# Designing an antibody against an Eggerthella sinensis response regulator

The target is a response regulator transcription factor from Eggerthella sinensis, possibly a single domain of it.

Target sequence: EAPEDAARRLSQSIVARCDEIAAAYALSPRETEVFMLLAQGRTCSFVQEELVLAESTVKTHMSHIYGKLGVSGRQEMMDLLFGESKEKTGA

Starting antibody Fv, numbered sequentially along each chain: VH: QVQLVESGGGVVQPGGSLRLSCAASGFTFSKDPMHWVRQVPGKGLEWVAIILHLNGLTYYADSVQGRFTISRDNSKKTLFLRMNSLRAEDTAVYYCAKDDNDTMYFDYWGQGTLVTVSS VL: DIQMTQSPSTLSASVGDRVTITCRASQGKNIEIAWYQQKPGKAPKLLIYKNDILESGVPSRFSGSGSGTEFTLTITSLQPEDFATYYCQQDSLRQTFGQGTKVEIK

Backbone model:
Amino acid sequence: EAPEDAARRLSQSIVARCDEIAAAYALSPRETEVFMLLAQGRTCSFVQEELVLAESTVKTHMSHIYGKLGVSGRQEMMDLLFGESKEKTGA
Amino acid sequence: QVQLVESGGGVVQPGGSLRLSCAASGFTFSKDPMHWVRQVPGKGLEWVAIILHLNGLTYYADSVQGRFTISRDNSKKTLFLRMNSLRAEDTAVYYCAKDDNDTMYFDYWGQGTLVTVSS
Amino acid sequence: DIQMTQSPSTLSASVGDRVTITCRASQGKNIEIAWYQQKPGKAPKLLIYKNDILESGVPSRFSGSGSGTEFTLTITSLQPEDFATYYCQQDSLRQTFGQGTKVEIK
């Protein structure tokens, strides 16, 4: 399997997981787009350019996302996204 | 100035198909989420579908899931709604609406186009 | 999905009255809502967003309040042009509207 195909599959898996989380926690459309870019490891400045948002607007969306998800920052968000739950013990 | 103009409405038989168009101008079309919202004459508003900027992701109301497809052509600044397997309860005025970057709510609406599904 | 319930469904009021419309969300944390005005034969018009922020050009007699799952739209001095139907809307990805409140001027 080519590395590019594996990377595409991983990105699609992240998008699918983000979709589940966005729906479960009632994120808005823009919050969902910001969330998906952050989940893929994009920088705040990339989000600003991609979505044509001011830095303050991106930070506001990030704060709302964290609040809705019940997390305090990016690391906890990533833990929620990838199933780093306290329940997981068999892996 | 922002303008949204729907077209493509008409009378169709149950089980039929129809494609609605929404011509957009006055904003950066490709960067804003776009929606379809419908209203049965004399009744309330019902959200139908959204297409996001990011990766063209789409979401649908349960009542239309699997039958309707939202899409857009950024080069023509046009939003579409392809409606298949139409039912009598799909009879409504269909609005396209722009989701605003800062408000995250529908700041501009088209005038609507009527779809009538009757035998 | 979050269901939005408006009350009342219809109200009658006189010019100059204070009118209050309530919208309740069935669930959700940190919900933000918008209010729309729709006059017969016209598309809806955004009035209030993020619970209590007035859209540009909307008269100051309109105000929004509320948080959690309970929200209100208030018109402090009803004018003849305020005869319309009002809808609340929640802003999650899968959006929903309240069923509407028709304001009739006596």

All structures and outcomes here are computed by comparing predicted interfaces, not measured.

## Heavy N55Y and light N30L

Problem: Heavy Asn55 has no steady contact, and light Asn30 grazes target Gly67 and Lys68. What do tyrosine and leucine change?

Solution: Computed binding goes up, making this the baseline. Heavy Tyr55 packs against target Val15 and hydrogen-bonds to Gln40, while light Leu30 settles against target Gly67 and Lys68. Either may help by covering more surface.

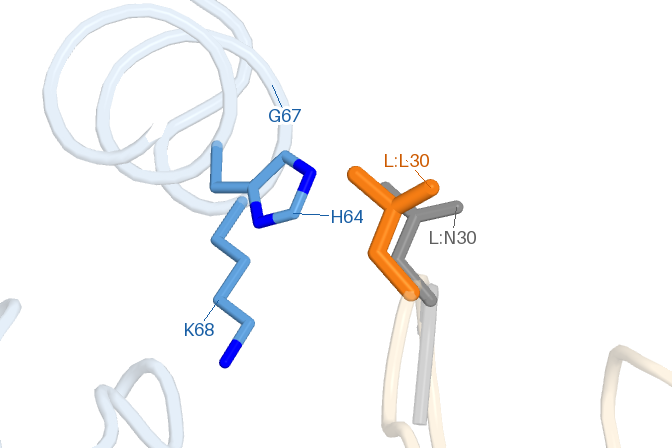
Light N30L near target His64, Gly67 and Lys68, with old side chains gray, new ones orange and target residues blue. Here and below, any dashes link polar atoms that lie close in one sampled model; the text follows the consensus of the predictions, so the two can differ.

## Heavy P33L/L52Y

Problem: Heavy Pro33 brushes target Pro29, and heavy Leu52 rests against target Pro29 and Glu33. Do larger residues fit?

Solution: The design falls far behind in the prediction and is dropped. The model cannot place the antibody reliably, so crowding around target Pro29 is only a guess.

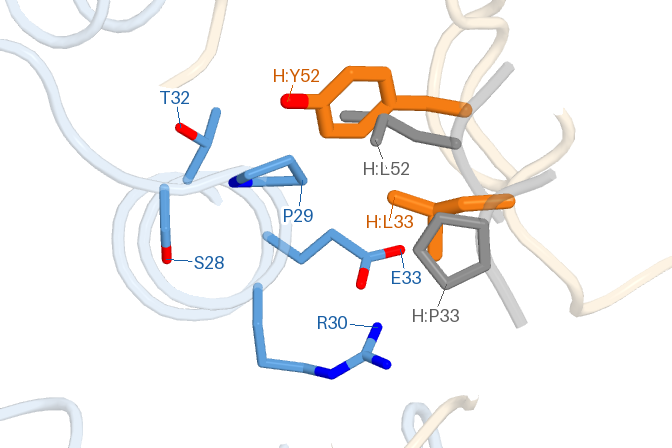
Heavy P33L/L52Y near target Pro29, Arg30 and Glu33.

## Heavy D32T/L54F and light L93F

Problem: Heavy Asp32 has no steady contact in the baseline. Heavy Leu54 touches target Glu33, Met36 and Leu37, and light Leu93 touches target Pro29 and Thr32. Both leucines also form backbone hydrogen bonds. How do a threonine and two phenylalanines fare?

Solution: By the model, binding is far less likely, and the baseline stays. No dependable pose emerges to show which substitution is responsible.

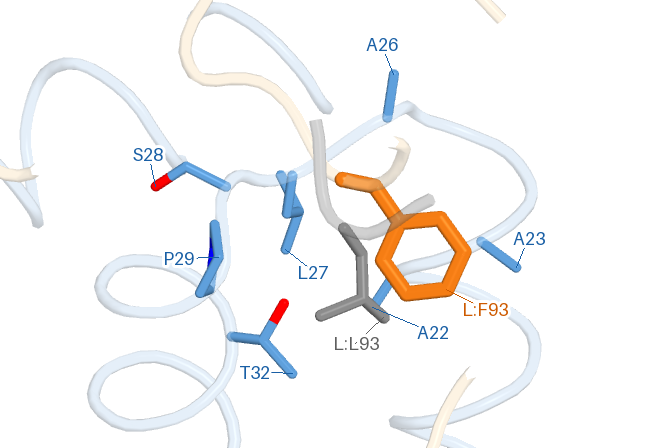
Light L93F near target Leu27, Pro29 and Thr32.

## Heavy K31N/L52F

Problem: Heavy Lys31 leans on target Val52, and heavy Leu52 on target Pro29 and Glu33. What follows with asparagine and phenylalanine?

Solution: Computed binding drops sharply, so neither is kept. The pose is again uncertain. Both designs with a ring at heavy position 52 suffer, hinting at limited room.

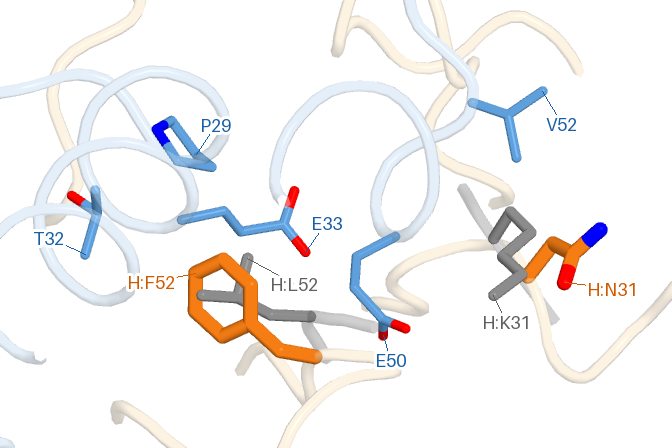
Heavy K31N/L52F near target Pro29, Glu33 and Val52.

## Heavy P33R/H53L/L54I

Problem: Heavy Pro33 skims target Pro29, heavy His53 hydrogen-bonds to target Glu33 and Glu50, and heavy Leu54 lies against target Glu33, Met36 and Leu37. What if all three change?

Solution: Computed binding holds about level, and the baseline stays. Heavy Arg33 forms a salt bridge with target Glu33 but sits near the like-charged Arg30. Hydrogen bonds to target Glu50 and Gln40 disappear, so gains and losses may cancel.

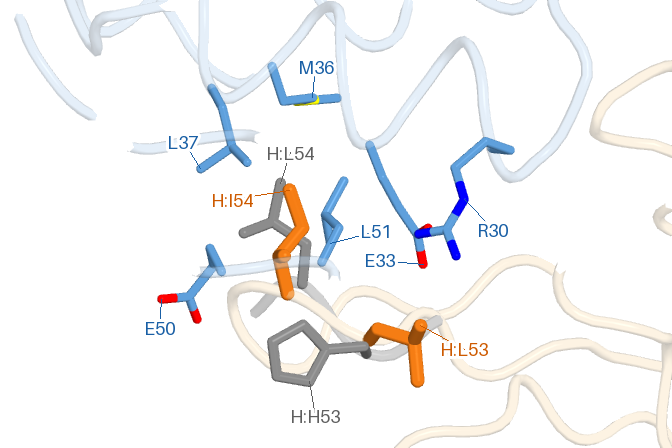
Heavy H53L/L54I near target Glu33, Met36, Leu37 and Glu50.

## Heavy P33I/D99E

Problem: Heavy Pro33 and Asp99 both only graze target Pro29. How do isoleucine and glutamate compare?

Solution: The pair is predicted to stabilize the complex and is carried forward. Heavy Ile33 packs against target Pro29, Arg30 and Glu33, and the longer heavy Glu99 reaches target Pro29. Together they probably fill space at the start of that helix.

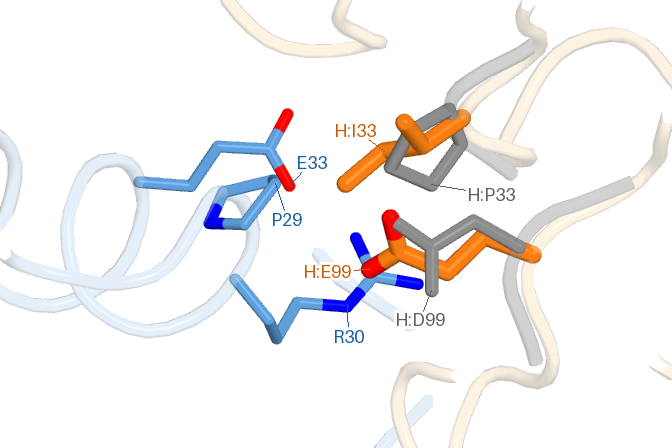
Heavy P33I/D99E near target Pro29, Arg30 and Glu33.

## Heavy Y55W and light S92G

Problem: Heavy Tyr55 contacts target Val15 and Gln40, while light Ser92 touches target Ala26. What happens when one grows and the other shrinks?

Solution: The design comes out far behind in the prediction and is discarded. Heavy Trp55 lies against target Met36 and Gln40, giving up the Val15 contact and the hydrogen bond. Light Gly92, lacking a side chain, hardly engages the target. Either loss could matter.

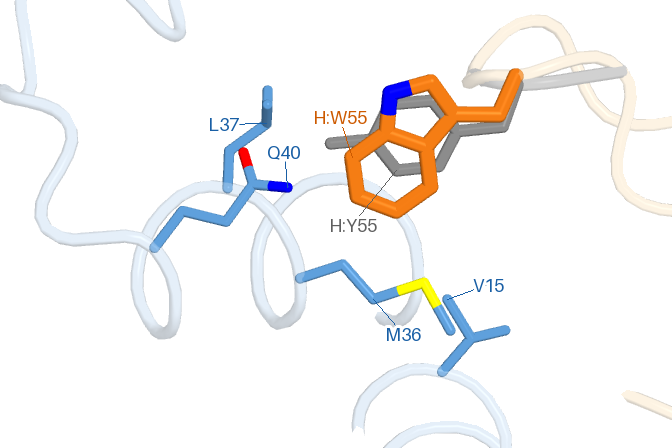
Heavy Y55W near target Val15, Met36 and Gln40.

## Heavy L52H/E99V

Problem: Heavy Leu52 contacts target Glu33, and heavy Glu99 contacts target Pro29. Can histidine and valine take over?

Solution: Computed binding goes down steeply, leaving the baseline unchanged. Heavy His52 gains a hydrogen bond to target Glu33, but heavy Val99 makes no steady contact. The shorter reach, or another ring at heavy position 52, may outweigh the new bond.

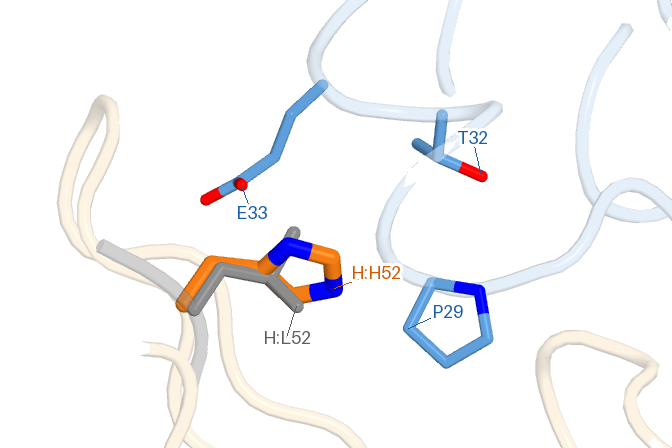
Heavy L52H near target Pro29, Thr32 and Glu33.

## Heavy H53A/L57N and light S92T

Problem: Heavy His53 hydrogen-bonds to target Glu33 and Glu50, heavy Leu57 covers target Val15 and Met36, and light Ser92 meets target Ala26. What comes of alanine, asparagine and threonine?

Solution: This design is more likely to bind, by the model, and becomes the baseline. Heavy Ala53 keeps only the backbone bond to target Glu33, heavy Asn57 makes faint contact, and light Thr92 stays on target Ala26. These contacts do not explain the gain, though neighbors repacking against target Glu50, Met36 and Ala22 might.

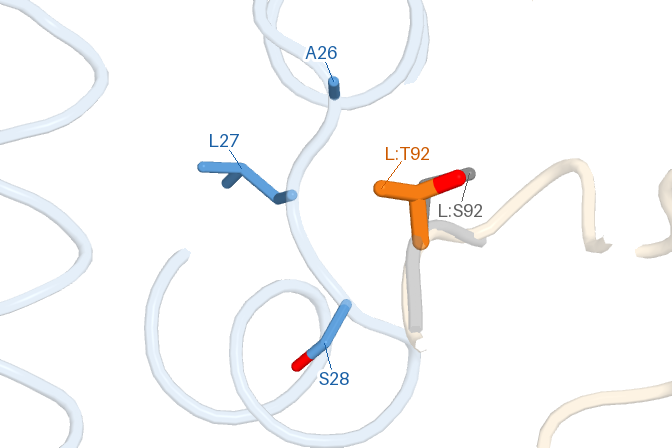
Light S92T near target Ala26, Leu27 and Ser28.

## Heavy N57D/Y59K

Problem: Heavy Asn57 lies loosely near target Asp19, while heavy Tyr59 packs against it and hydrogen-bonds to it. How do charged replacements behave?

Solution: They are predicted to destabilize the complex greatly and are not kept. Heavy Lys59 forms a salt bridge with target Asp19, but heavy Asp57 brings a like charge close. Repulsion and the lost ring may both contribute.

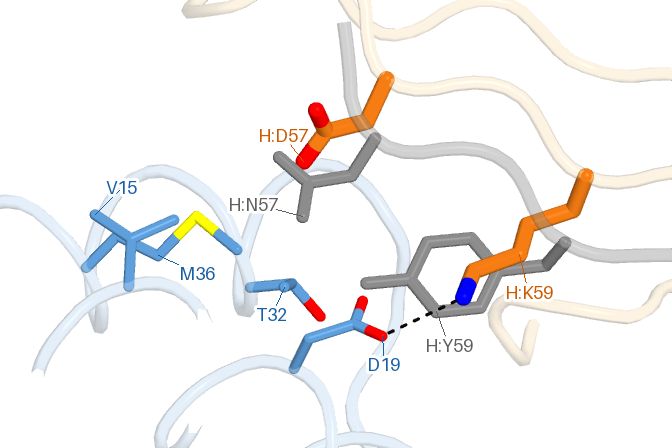
Heavy N57D/Y59K near target Val15, Asp19 and Met36.

## Heavy K31T/A53K/Y59I

Problem: Heavy Lys31 brushes target Arg30 and Glu50, heavy Ala53 bonds through its backbone to target Glu33, and heavy Tyr59 holds target Asp19. Where does replacing them lead?

Solution: Binding is much less likely by the model, so the baseline stands. Heavy Thr31 gains contacts and heavy Lys53 forms a salt bridge with target Glu50, yet heavy Ile59 loses target Asp19. Losing the tyrosine, as in the previous design, is a plausible cause.

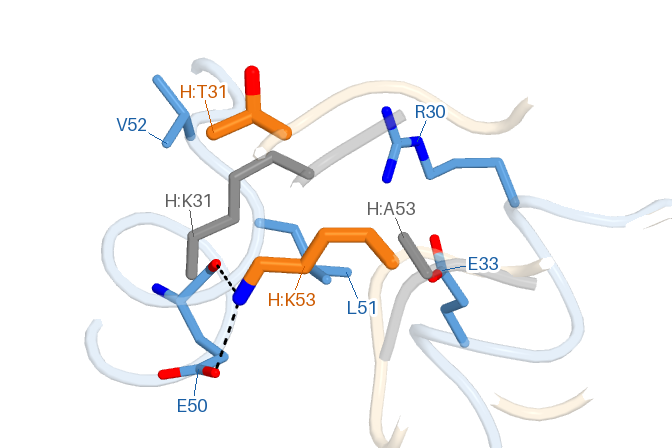
Heavy K31T/A53K near target Arg30, Glu50 and Val52.

## Heavy M104S and light I33V

Problem: Heavy Met104 rests against target Arg30 and His61, and light Ile33 has no steady contact. What do smaller side chains do?

Solution: The design comes out ahead in the prediction, and both substitutions stay. Heavy Ser104 hydrogen-bonds to target Ser28 and touches Pro29, while light Val33 makes no steady contact. Heavy Asn101 gains hydrogen bonds to target Arg30 and Val52, suggesting that CDR-H3 now seats better.

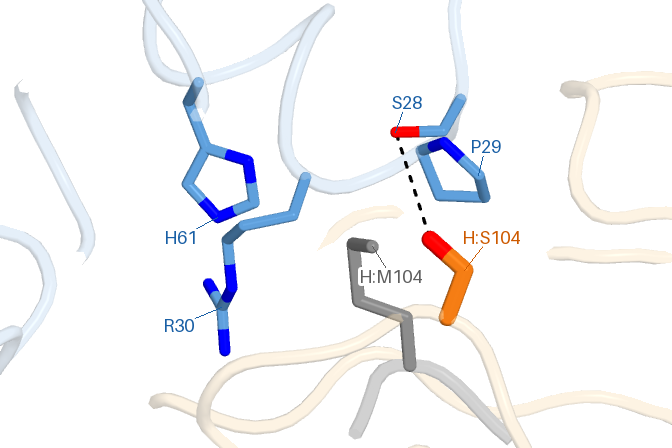
Heavy M104S near target Ser28, Pro29, Arg30 and His61.

## Heavy Y55M/N101F

Problem: Heavy Tyr55 hydrogen-bonds to target Gln40 and covers Val15 and Met36. Heavy Asn101 bonds to target Arg30 and Val52. Can nonpolar residues serve here?

Solution: Computed binding falls a long way, and the design is set aside. Heavy Met55 retains only target Val15, and heavy Phe101 only its backbone bond to target Arg30. The missing polar groups probably matter.

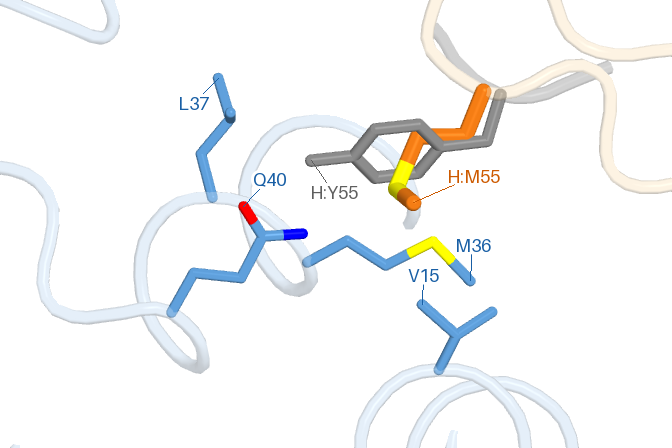
Heavy Y55M near target Val15, Met36 and Gln40.

## Heavy I33F and light L30F

Problem: Heavy Ile33 sits against target Pro29, Arg30 and Glu33, and light Leu30 against target Gly67 and Lys68. How does phenylalanine suit these sites?

Solution: Computed binding is essentially unchanged, so the baseline remains. Both rings preserve those contacts, and light Phe30 adds target His64. Lost contacts from heavy Lys31, Glu99 and Asn101 may offset that.

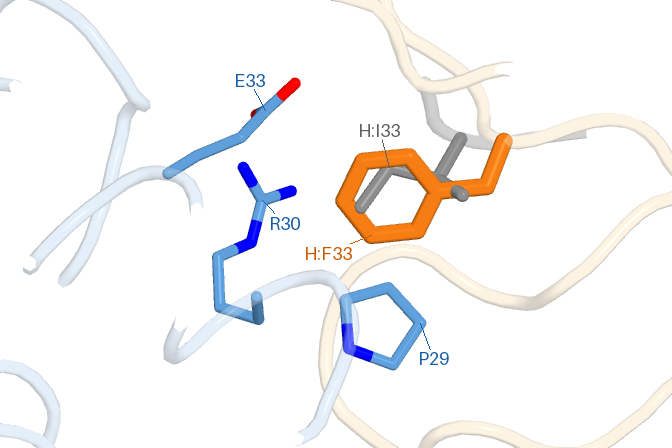
Heavy I33F near target Pro29, Arg30 and Glu33.

## Light D91S/L93Y

Problem: Light Asp91 sits near the like-charged target Glu31. Light Leu93 contacts target Ala22, Ser28, Pro29 and Thr32, and pairs backbones with Leu27. What do serine and tyrosine bring?

Solution: The prediction puts this design far behind, and it is dropped. The like-charge pairing disappears, but light Tyr93 moves to target Ala26 and Lys68, losing the backbone bond. As phenylalanine also fares poorly there, a ring may not fit.

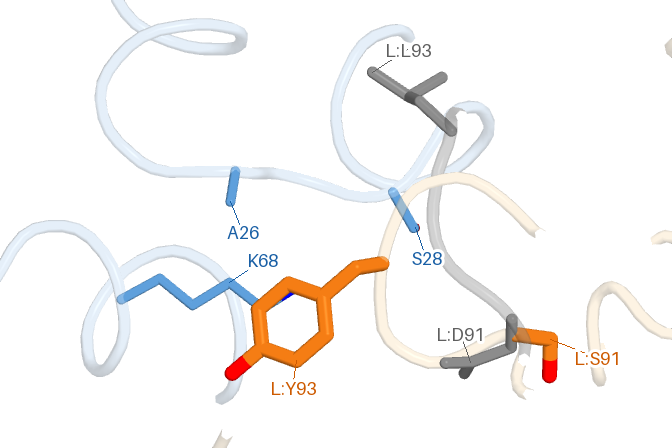
Light D91S/L93Y near target Ala26, Ser28 and Lys68, with the old binder laid onto the new pose.

## Heavy I50R/L54I

Problem: Heavy Ile50 touches target Pro29, and heavy Leu54 touches target Glu33, Leu37 and Glu50. How do arginine and isoleucine perform?

Solution: A large destabilization is predicted, and neither is kept. Heavy Arg50 still meets target Pro29, while heavy Ile54 shifts toward target Leu51. Since heavy L54I also appears in a level design, the arginine's bulk and unpaired charge are the likelier cause.

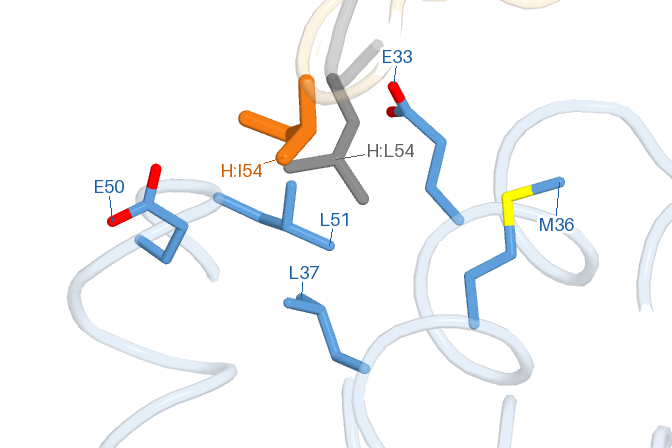
Heavy L54I near target Glu33, Leu37, Glu50 and Leu51.

## What this target wants

The best design combines heavy P33I/H53A/N55Y/L57N/D99E/M104S with light N30L/I33V/S92T. It comes out far ahead of the start in the prediction, with a confidently modelled interface.

Final sequence: VH: QVQLVESGGGVVQPGGSLRLSCAASGFTFSKDIMHWVRQVPGKGLEWVAIILALYGNTYYADSVQGRFTISRDNSKKTLFLRMNSLRAEDTAVYYCAKEDNDTSYFDYWGQGTLVTVSS VL: DIQMTQSPSTLSASVGDRVTITCRASQGKLIEVAWYQQKPGKAPKLLIYKNDILESGVPSRFSGSGSGTEFTLTITSLQPEDFATYYCQQDTLRQTFGQGTKVEIK

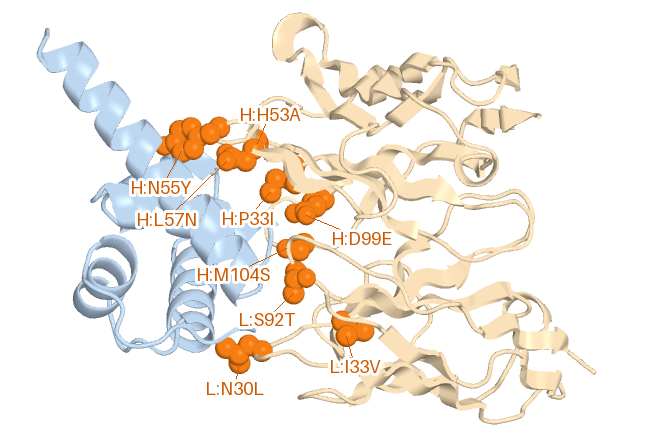
The final complex, with the target pale blue, the binder pale orange and side chains differing from the start as orange spheres.

Substitutions always come in groups here, so individual roles are inferred. The predictions favor close packing around target Pro29 by heavy Ile33, Ile50, Leu52 and Glu99 and light Leu93. They also favor nonpolar cover from heavy Leu54 on target Leu37, and from light Leu30 on target Gly67 and Lys68.

Around this core, they favor uncharged hydrogen-bonding side chains: heavy Tyr55 for target Gln40, heavy Asn57 and Tyr59 for target Asp19, heavy Asn101 for target Arg30, and heavy Ser104 for target Ser28. Heavy position 53 can stay small, since its backbone supplies the bond to target Glu33.

The predictions argue against rings at heavy position 52 or light position 93, arginine at heavy position 50, an acid beside target Asp19, and replacing heavy Tyr55 or Tyr59. A new salt bridge does not by itself promise better computed binding.